# Mutating a minibinder against a bacterial DinB family protein

The starting design was a 75-residue minibinder with three helices, set against a bacterial DinB family protein. All structures and binding effects described here came from computational prediction, and none was measured in a laboratory.

Target sequence: MDTLLKKSVWQQFGAAIDTLDDALTLCPDHLWTVTMWEDPDDPRYGQFWYIAYHALSWTDLFLTSTYEDFQPPAPFMRGKFPEQPYTKAQIKTYLDHCRGLAQSIIENLTDEKAYEVRKFEWMEPTYLELQLYSMRHLQEHAAQMNLVLGHHGVTGQDWIAKAREKNGLIPPHFQTES

Starting binder: MNLNDPQVAAALERMTDEVYERLFGEDADSDSEAEFNFLVADYYGLDPDEDIDPDAYSDEEKRRIVRIRVKEMQF

Computed backbone of the complex, before any changes:
Amino acid sequence: MDTLLKKSVWQQFGAAIDTLDDALTLCPDHLWTVTMWEDPDDPRYGQFWYIAYHALSWTDLFLTSTYEDFQPPAPFMRGKFPEQPYTKAQIKTYLDHCRGLAQSIIENLTDEKAYEVRKFEWMEPTYLELQLYSMRHLQEHAAQMNLVLGHHGVTGQDWIAKAREKNGLIPPHFQTES
Amino acid sequence: MNLNDPQVAAALERMTDEVYERLFGEDADSDSEAEFNFLVADYYGLDPDEDIDPDAYSDEEKRRIVRIRVKEMQF
Repeated sequence: MDTLLKKSVWQQFGAAIDTLDDALTLCPDHLWTVTMWEDPDDPRYGQFWYIAYHALSWTDLFLTSTYEDFQPPAPFMRGKFPEQPYTKAQIKTYLDHCRGLAQSIIENLTDEKAYEVRKFEWMEPTYLELQLYSMRHLQEHAAQMNLVLGHHGVTGQDWIAKAREKNGLIPPHFQTES
Repeated sequence: MNLNDPQVAAALERMTDEVYERLFGEDADSDSEAEFNFLVADYYGLDPDEDIDPDAYSDEEKRRIVRIRVKEMQF
């Protein structure tokens, strides 16, 4: 894979993840279970916490697995609602996990893997196209979350143009000239 | 995935139909009955050891429970 192509895909994919992360940070506790829309089958499908989990679980699946083999990491359960909403801390830990996977996989993407076809009931994209599809899905749900937050008077939403650089575990004041 | 995409919505309906036919169609067996009992008990928080009467649930409710299971696995 061309280095510019891998970097460009990571910069935009990571920007979508970071947009979702900011929405999680901005969400006050009383809005964690807020209804974003009415679902005809179960009200939880339209709730803020579930949409966040849904976006991340599909990101994980699209990066790492086939539909048939995917299992999310504990404490998440595929095919069953939890007794209580997943917590913000659990969702942020999952987001960090997905972010690390996405960066590692995309920055090291080979031509062989990029051309692999992935099969779903509604599409059969190449792996590369699937990751482009996936970041659009992430950004769409992050935008829905930010819209609902804005409707409830929550401010501070920023446009994230590129994946953020992390300074790792070293605080800025330990760096030269801090 | 986005359920507003007509292709995704159609896939959900096809997959729901496939599971529904497996559970309640001509070839349904004791394993199919046990699977439905588990789905109902799991969804409503009932005792999985109780006998679930499938005739106490309308076809619409059975289909809804099946669709919820499919959505949890894919959507």

At the binder's N-terminus, Met1 lay against the target's Trp58 and Trp122, while helix 1 covered target Glu121 and Trp122. Helix 2 reached target Lys80 and Phe81. Helix 3 presented basic side chains to the target's Asp39 and Asp41, then ran past its Tyr45, Gly79 and Tyr67. Each variant was made from the best design so far, called the parent sequence.

## Val8Met

Val8, in binder helix 1, rested on the target's Trp122. The Val8Met variant was predicted to bind worse and was dropped. It could not be placed reliably on the target, perhaps because the longer side chain crowded the tryptophan.

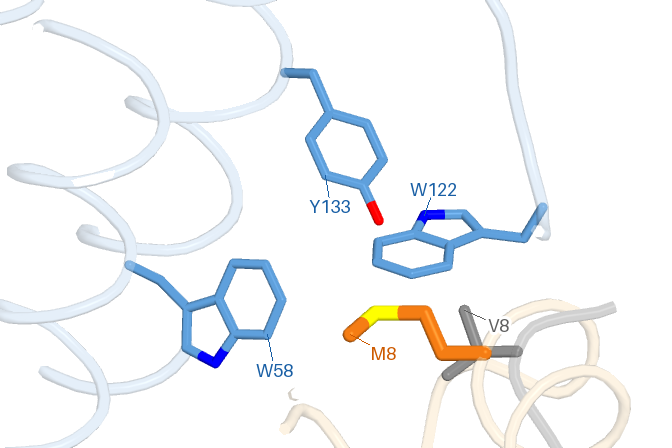
Val8Met with target Trp58, Trp122 and Tyr133, showing the old side chain in gray, the new one in orange and target residues in blue. These views use one predicted model apiece and draw its polar contacts as dashes; the discussion ignores those that don't recur across predictions.

## Met1Arg

Besides touching two tryptophans, the binder's Met1 hydrogen-bonded through its backbone to target His54 and His137. Met1Arg made the binder inferior to the parent sequence in predicted binding. Its placement was uncertain, and a charged group may be unwelcome among these aromatic rings.

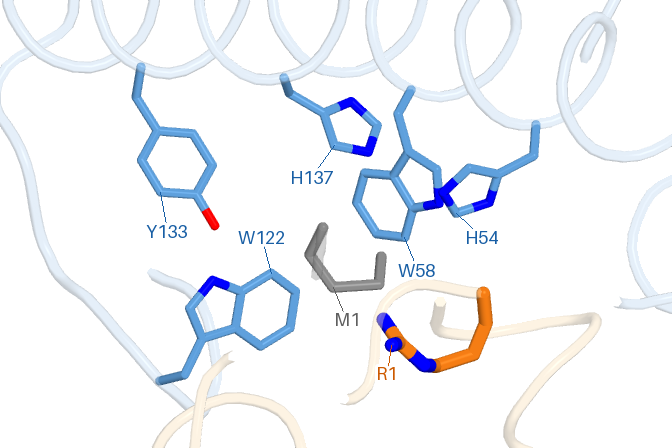
Met1Arg laid onto the earlier design's pose, with target His54, Trp58, Trp122, Tyr133 and His137.

## Met73Phe

Met73, in binder helix 3, lay against target Gly79, with its backbone hydrogen-bonded to target Arg78. Modelled binding after Met73Phe remained comparable, so the parent sequence stayed. Phenylalanine kept both contacts and apparently added little, while neighboring contacts with target Tyr67, Gly79 and Phe81 were lost.

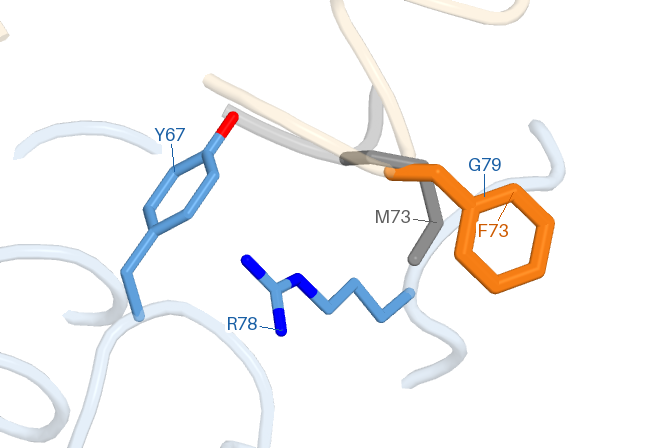
Met73Phe with target Tyr67, Arg78 and Gly79.

## Met73Leu

Met73Leu replaced the same methionine beside target Gly79 with a branched side chain. It appeared to boost predicted binding and was carried forward. Leucine kept the same partners, and binder Gln74 lost a hydrogen bond to target Tyr67, so the contacts do not explain the gain. Possibly the less flexible leucine cost less to hold in place.

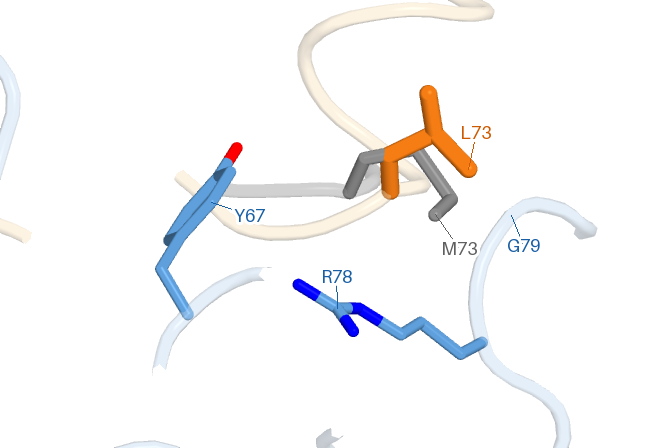
Met73Leu with target Tyr67, Arg78 and Gly79.

## Ile68Tyr/Leu73Ile

In binder helix 3, Ile68 touched target Asp41 and Tyr45, while Leu73 met target Arg78 and Gly79. Against the parent sequence, Ile68Tyr/Leu73Ile was computed to be far weaker. No dependable bound structure emerged. Tyrosine's bulk or isoleucine's branching near the backbone could have disturbed the helix's fit, but the two effects cannot be separated.

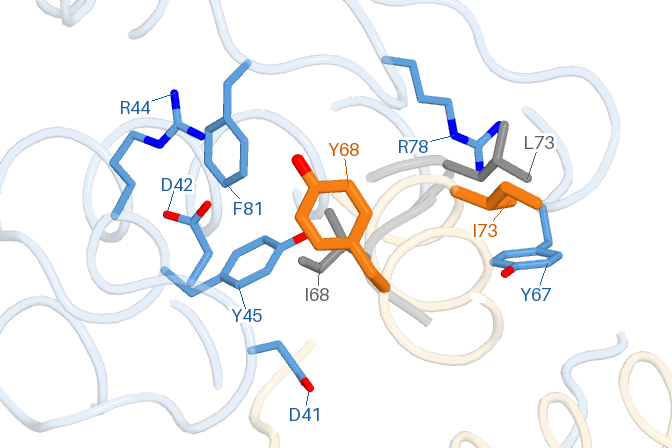
Ile68Tyr/Leu73Ile with target Asp41, Asp42, Arg44, Tyr45, Tyr67, Arg78 and Phe81.

## Val8Met with Leu73 present

The binder's Val8 still sat on target Trp122. Grafting Val8Met onto the parent sequence, now carrying Leu73, greatly loosened its predicted grip. The binding arrangement was again unresolved, and the two results together suggest that this spot suits a compact side chain.

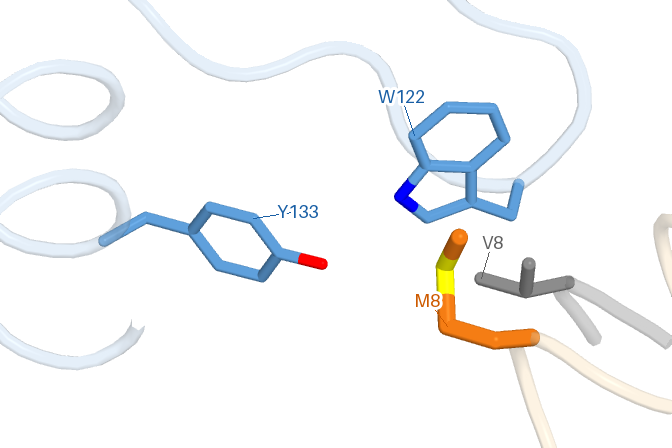
Val8Met with target Trp122 and Tyr133.

## Ile68Leu

Ile68Leu moved a branch point in the binder side chain touching target Asp41 and Tyr45. The variant was predicted to bind far worse and was discarded. Without a trustworthy model of the complex the cause is unclear, but since the two residues are isomers, shape probably mattered more than size.

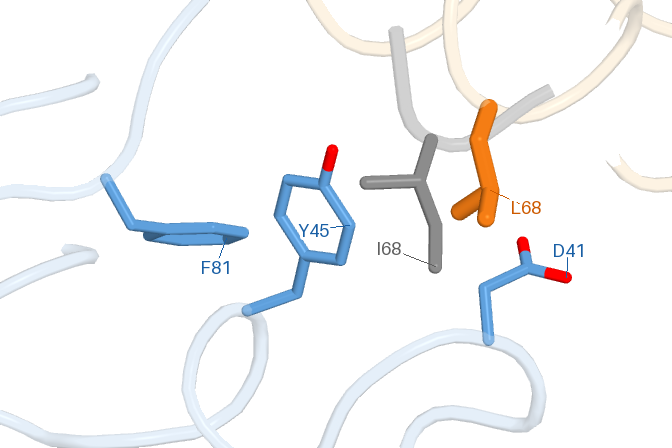
Ile68Leu with target Asp41, Tyr45 and Phe81.

## Gln74Ile

In this parent's model, Gln74 at the end of binder helix 3 hydrogen-bonded to target Ser57 and nestled among target Trp58, Leu61, Tyr67 and Phe70. Gln74Ile left the binder far inferior in expected binding, with no clear position on the target. Isoleucine branches near the backbone and lacks a polar tip, and either feature might have hurt.

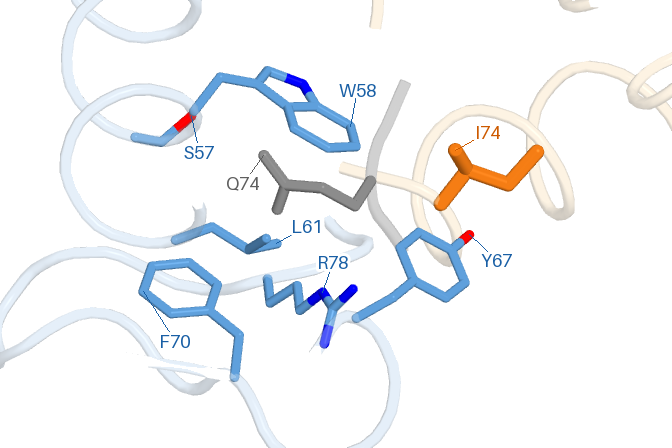
Gln74Ile with target Ser57, Trp58, Leu61, Tyr67, Phe70 and Arg78.

## Glu72Leu

Glu72, in binder helix 3, hydrogen-bonded to target Tyr45 and Tyr50 and lay along the target loop from Gly79 to Phe81. Predicted binding improved after Glu72Leu, and the mutation was kept.

Leucine gave up the side-chain hydrogen bonds but pressed against both tyrosines and the loop, preserving the backbone bond to target Gly79. Nearby, binder Ile68 gained contact with target Asp42 and Phe81 while losing its bond to target Tyr45. This aromatic patch likely prefers a nonpolar occupant, because burying a carboxylate means stripping away tightly held water.

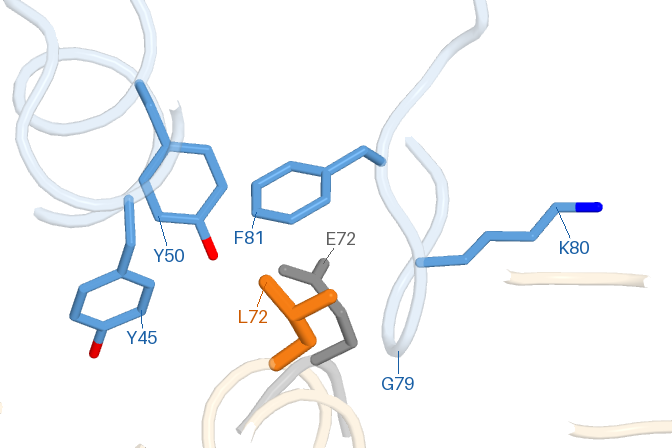
Glu72Leu with target Tyr45, Tyr50, Gly79, Lys80 and Phe81.

## Arg69Glu

Arg69, in binder helix 3, hydrogen-bonded to the backbone of target Gly79. Reversing its charge with Arg69Glu appeared to compromise modelled binding. Glutamate found no lasting contact, plausibly because it is shorter and cannot donate a hydrogen bond to a backbone carbonyl.

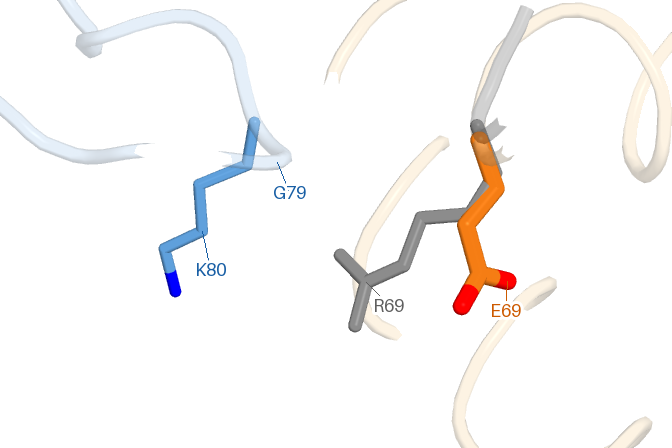
Arg69Glu with target Gly79 and Lys80.

## Arg67Tyr

On the same helix, the binder's Arg67 formed a salt bridge with target Asp41. Compared with the parent sequence, Arg67Tyr was predicted to be much weaker. The complex was poorly defined, and a likely cause is that neutral tyrosine cannot replace the charge pairing.

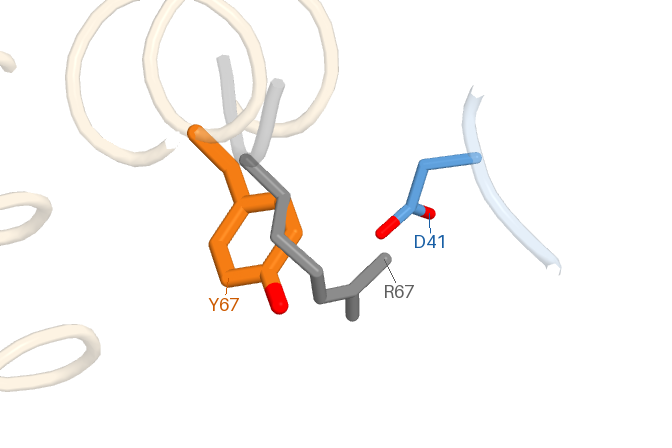
Arg67Tyr with target Asp41.

## Lys71Phe

One turn along, binder Lys71 made salt bridges to target Asp39 and Asp41 and leaned on target Tyr45. Introducing Lys71Phe sharply loosened the computed grip, leaving no credible docking arrangement. A phenyl ring might still touch the tyrosine, but would presumably leave the aspartates short of a positive partner.

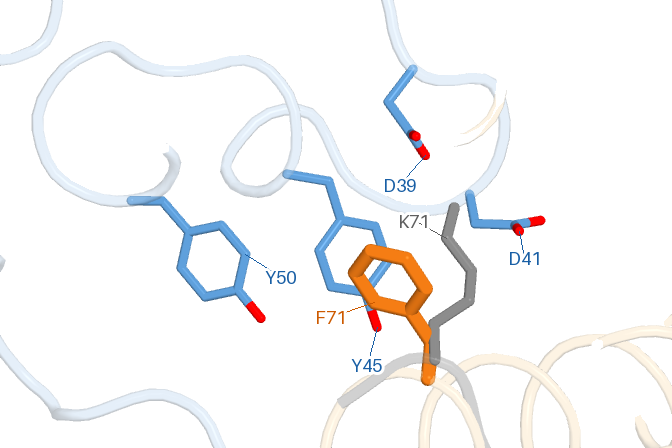
Lys71Phe with target Asp39, Asp41, Tyr45 and Tyr50.

## Gln74Tyr

The binder's Gln74 now rested on target Tyr67, hydrogen-bonding to it through both side chain and backbone. The Gln74Tyr variant was predicted to bind better and became the parent sequence.

Tyrosine retained the packing and backbone bond, but the side-chain bond disappeared, as did one from binder Phe75 to target His54. These contacts alone do not account for the gain. A flat ring with a polar tip may fit the aromatic surroundings better than glutamine or isoleucine.

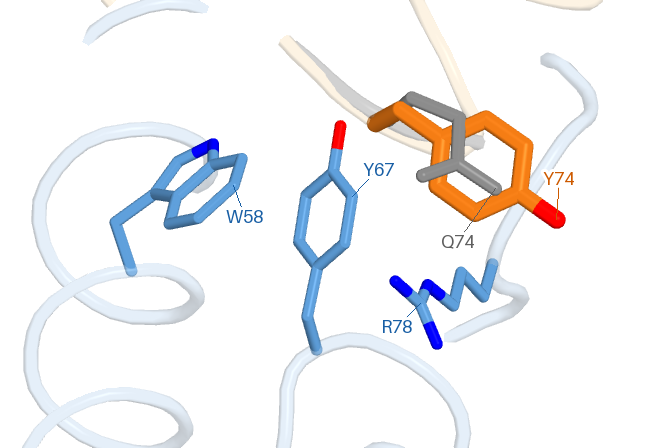
Gln74Tyr with target Trp58, Tyr67 and Arg78.

## Ala11Thr

Ala11, in binder helix 1, touched target Glu121. In predicted binding, Ala11Thr fell below the parent sequence. Threonine also reached target Trp122, but binder Arg14 lost its hydrogen bond to the Glu121 backbone, and binder Tyr43 left target Phe81. The added bulk may have nudged the binder out of position.

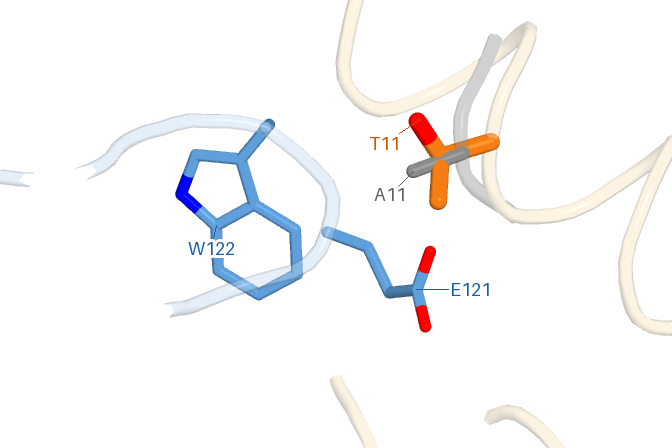
Ala11Thr with target Glu121 and Trp122.

## Gly45His/Ile65Leu

Neither Gly45, in the binder loop after helix 2, nor Ile65, in helix 3, touched the target consistently. Computed binding improved after Gly45His/Ile65Leu, and both mutations were carried forward.

The histidine hydrogen-bonded to the backbone of target Phe81 and lay against target Pro82 and Glu83, while the leucine had no regular partner. A wider interface is a plausible explanation, although neither mutation was tested alone.

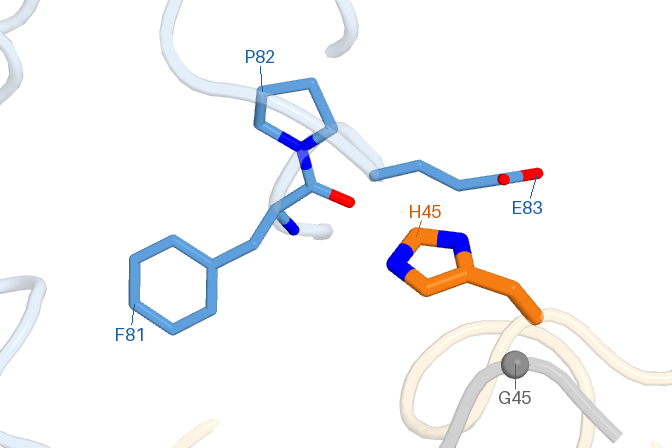
Gly45His with target Phe81, Pro82 and Glu83.

## Ile68Arg

In this parent sequence, binder Ile68 touched target Asp41. Ile68Arg appeared to weaken predicted binding. Arginine reached target Phe81 and formed a salt bridge with target Asp42, but sat near the positive target Arg44. Binder Tyr43 lost its contacts with those first two residues, and the binder's own Asp42 lost its salt bridge to target Lys80. The new pairing probably cost more than it returned.

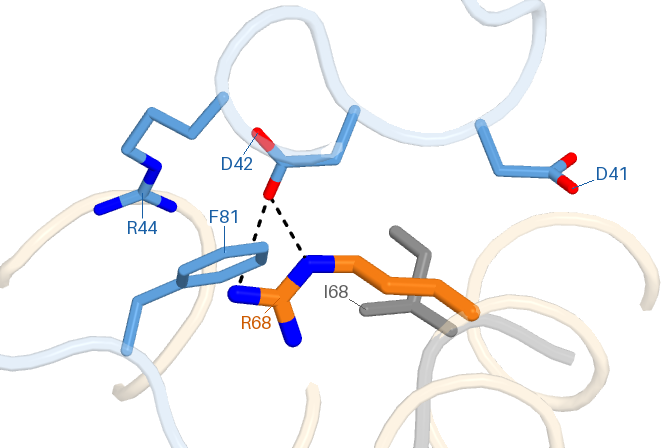
Ile68Arg with target Asp41, Asp42, Arg44 and Phe81.

## Leu72Gln

Binder Leu72 sat between target Tyr45, Tyr50 and the Gly79 loop. Against the parent sequence, Leu72Gln was modelled as weaker and was set aside. Glutamine lost the Tyr50 contact and the backbone bond to Gly79. Like glutamate, it fared worse than leucine, suggesting that polarity is a drawback here even without charge.

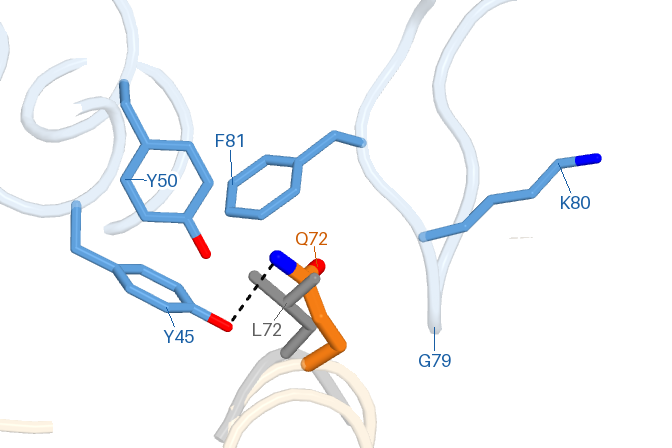
Leu72Gln with target Tyr45, Tyr50, Gly79, Lys80 and Phe81.

## Gly45His/Ile65Leu/Glu72Leu/Met73Leu/Gln74Tyr

The best design combined these five mutations. It was predicted to bind far better than the starting design, and its interface was modelled with confidence.

Final binder: MNLNDPQVAAALERMTDEVYERLFGEDADSDSEAEFNFLVADYYHLDPDEDIDPDAYSDEEKRRLVRIRVKLLYF

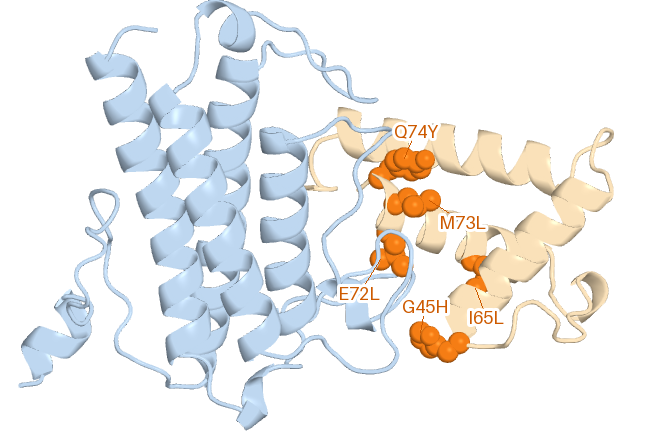
The final complex, with the target in pale blue, the binder in pale orange and side chains that differ from the start as orange spheres.

## What this target wants from a binder

The predictions favor a helix 3 with two kinds of chemistry. Positive side chains at binder positions 67 and 71 pair with the target's acidic loop at Asp39 and Asp41, and arginine at 69 reaches the target's Gly79 backbone. Toward the helix's end, the preference shifts to leucines at 72 and 73 along that Gly79 loop, and tyrosine at 74 against target Tyr67.

Elsewhere, the models favor binder Met1 among the target's aromatic rings, with compact Val8 and Ala11 beside target Trp122 and Glu121. Binder His45 extends the interface, though its benefit was seen only together with Leu65.

The predictions argue against aromatic replacements for the salt bridges at binder positions 67 and 71, an acid at 69, polar residues at 72, arginine at 1 and extra bulk at 8 or 11. Hydrophobic character alone was not enough: isoleucine fared poorly at 74, while at 68 even leucine could not stand in for it.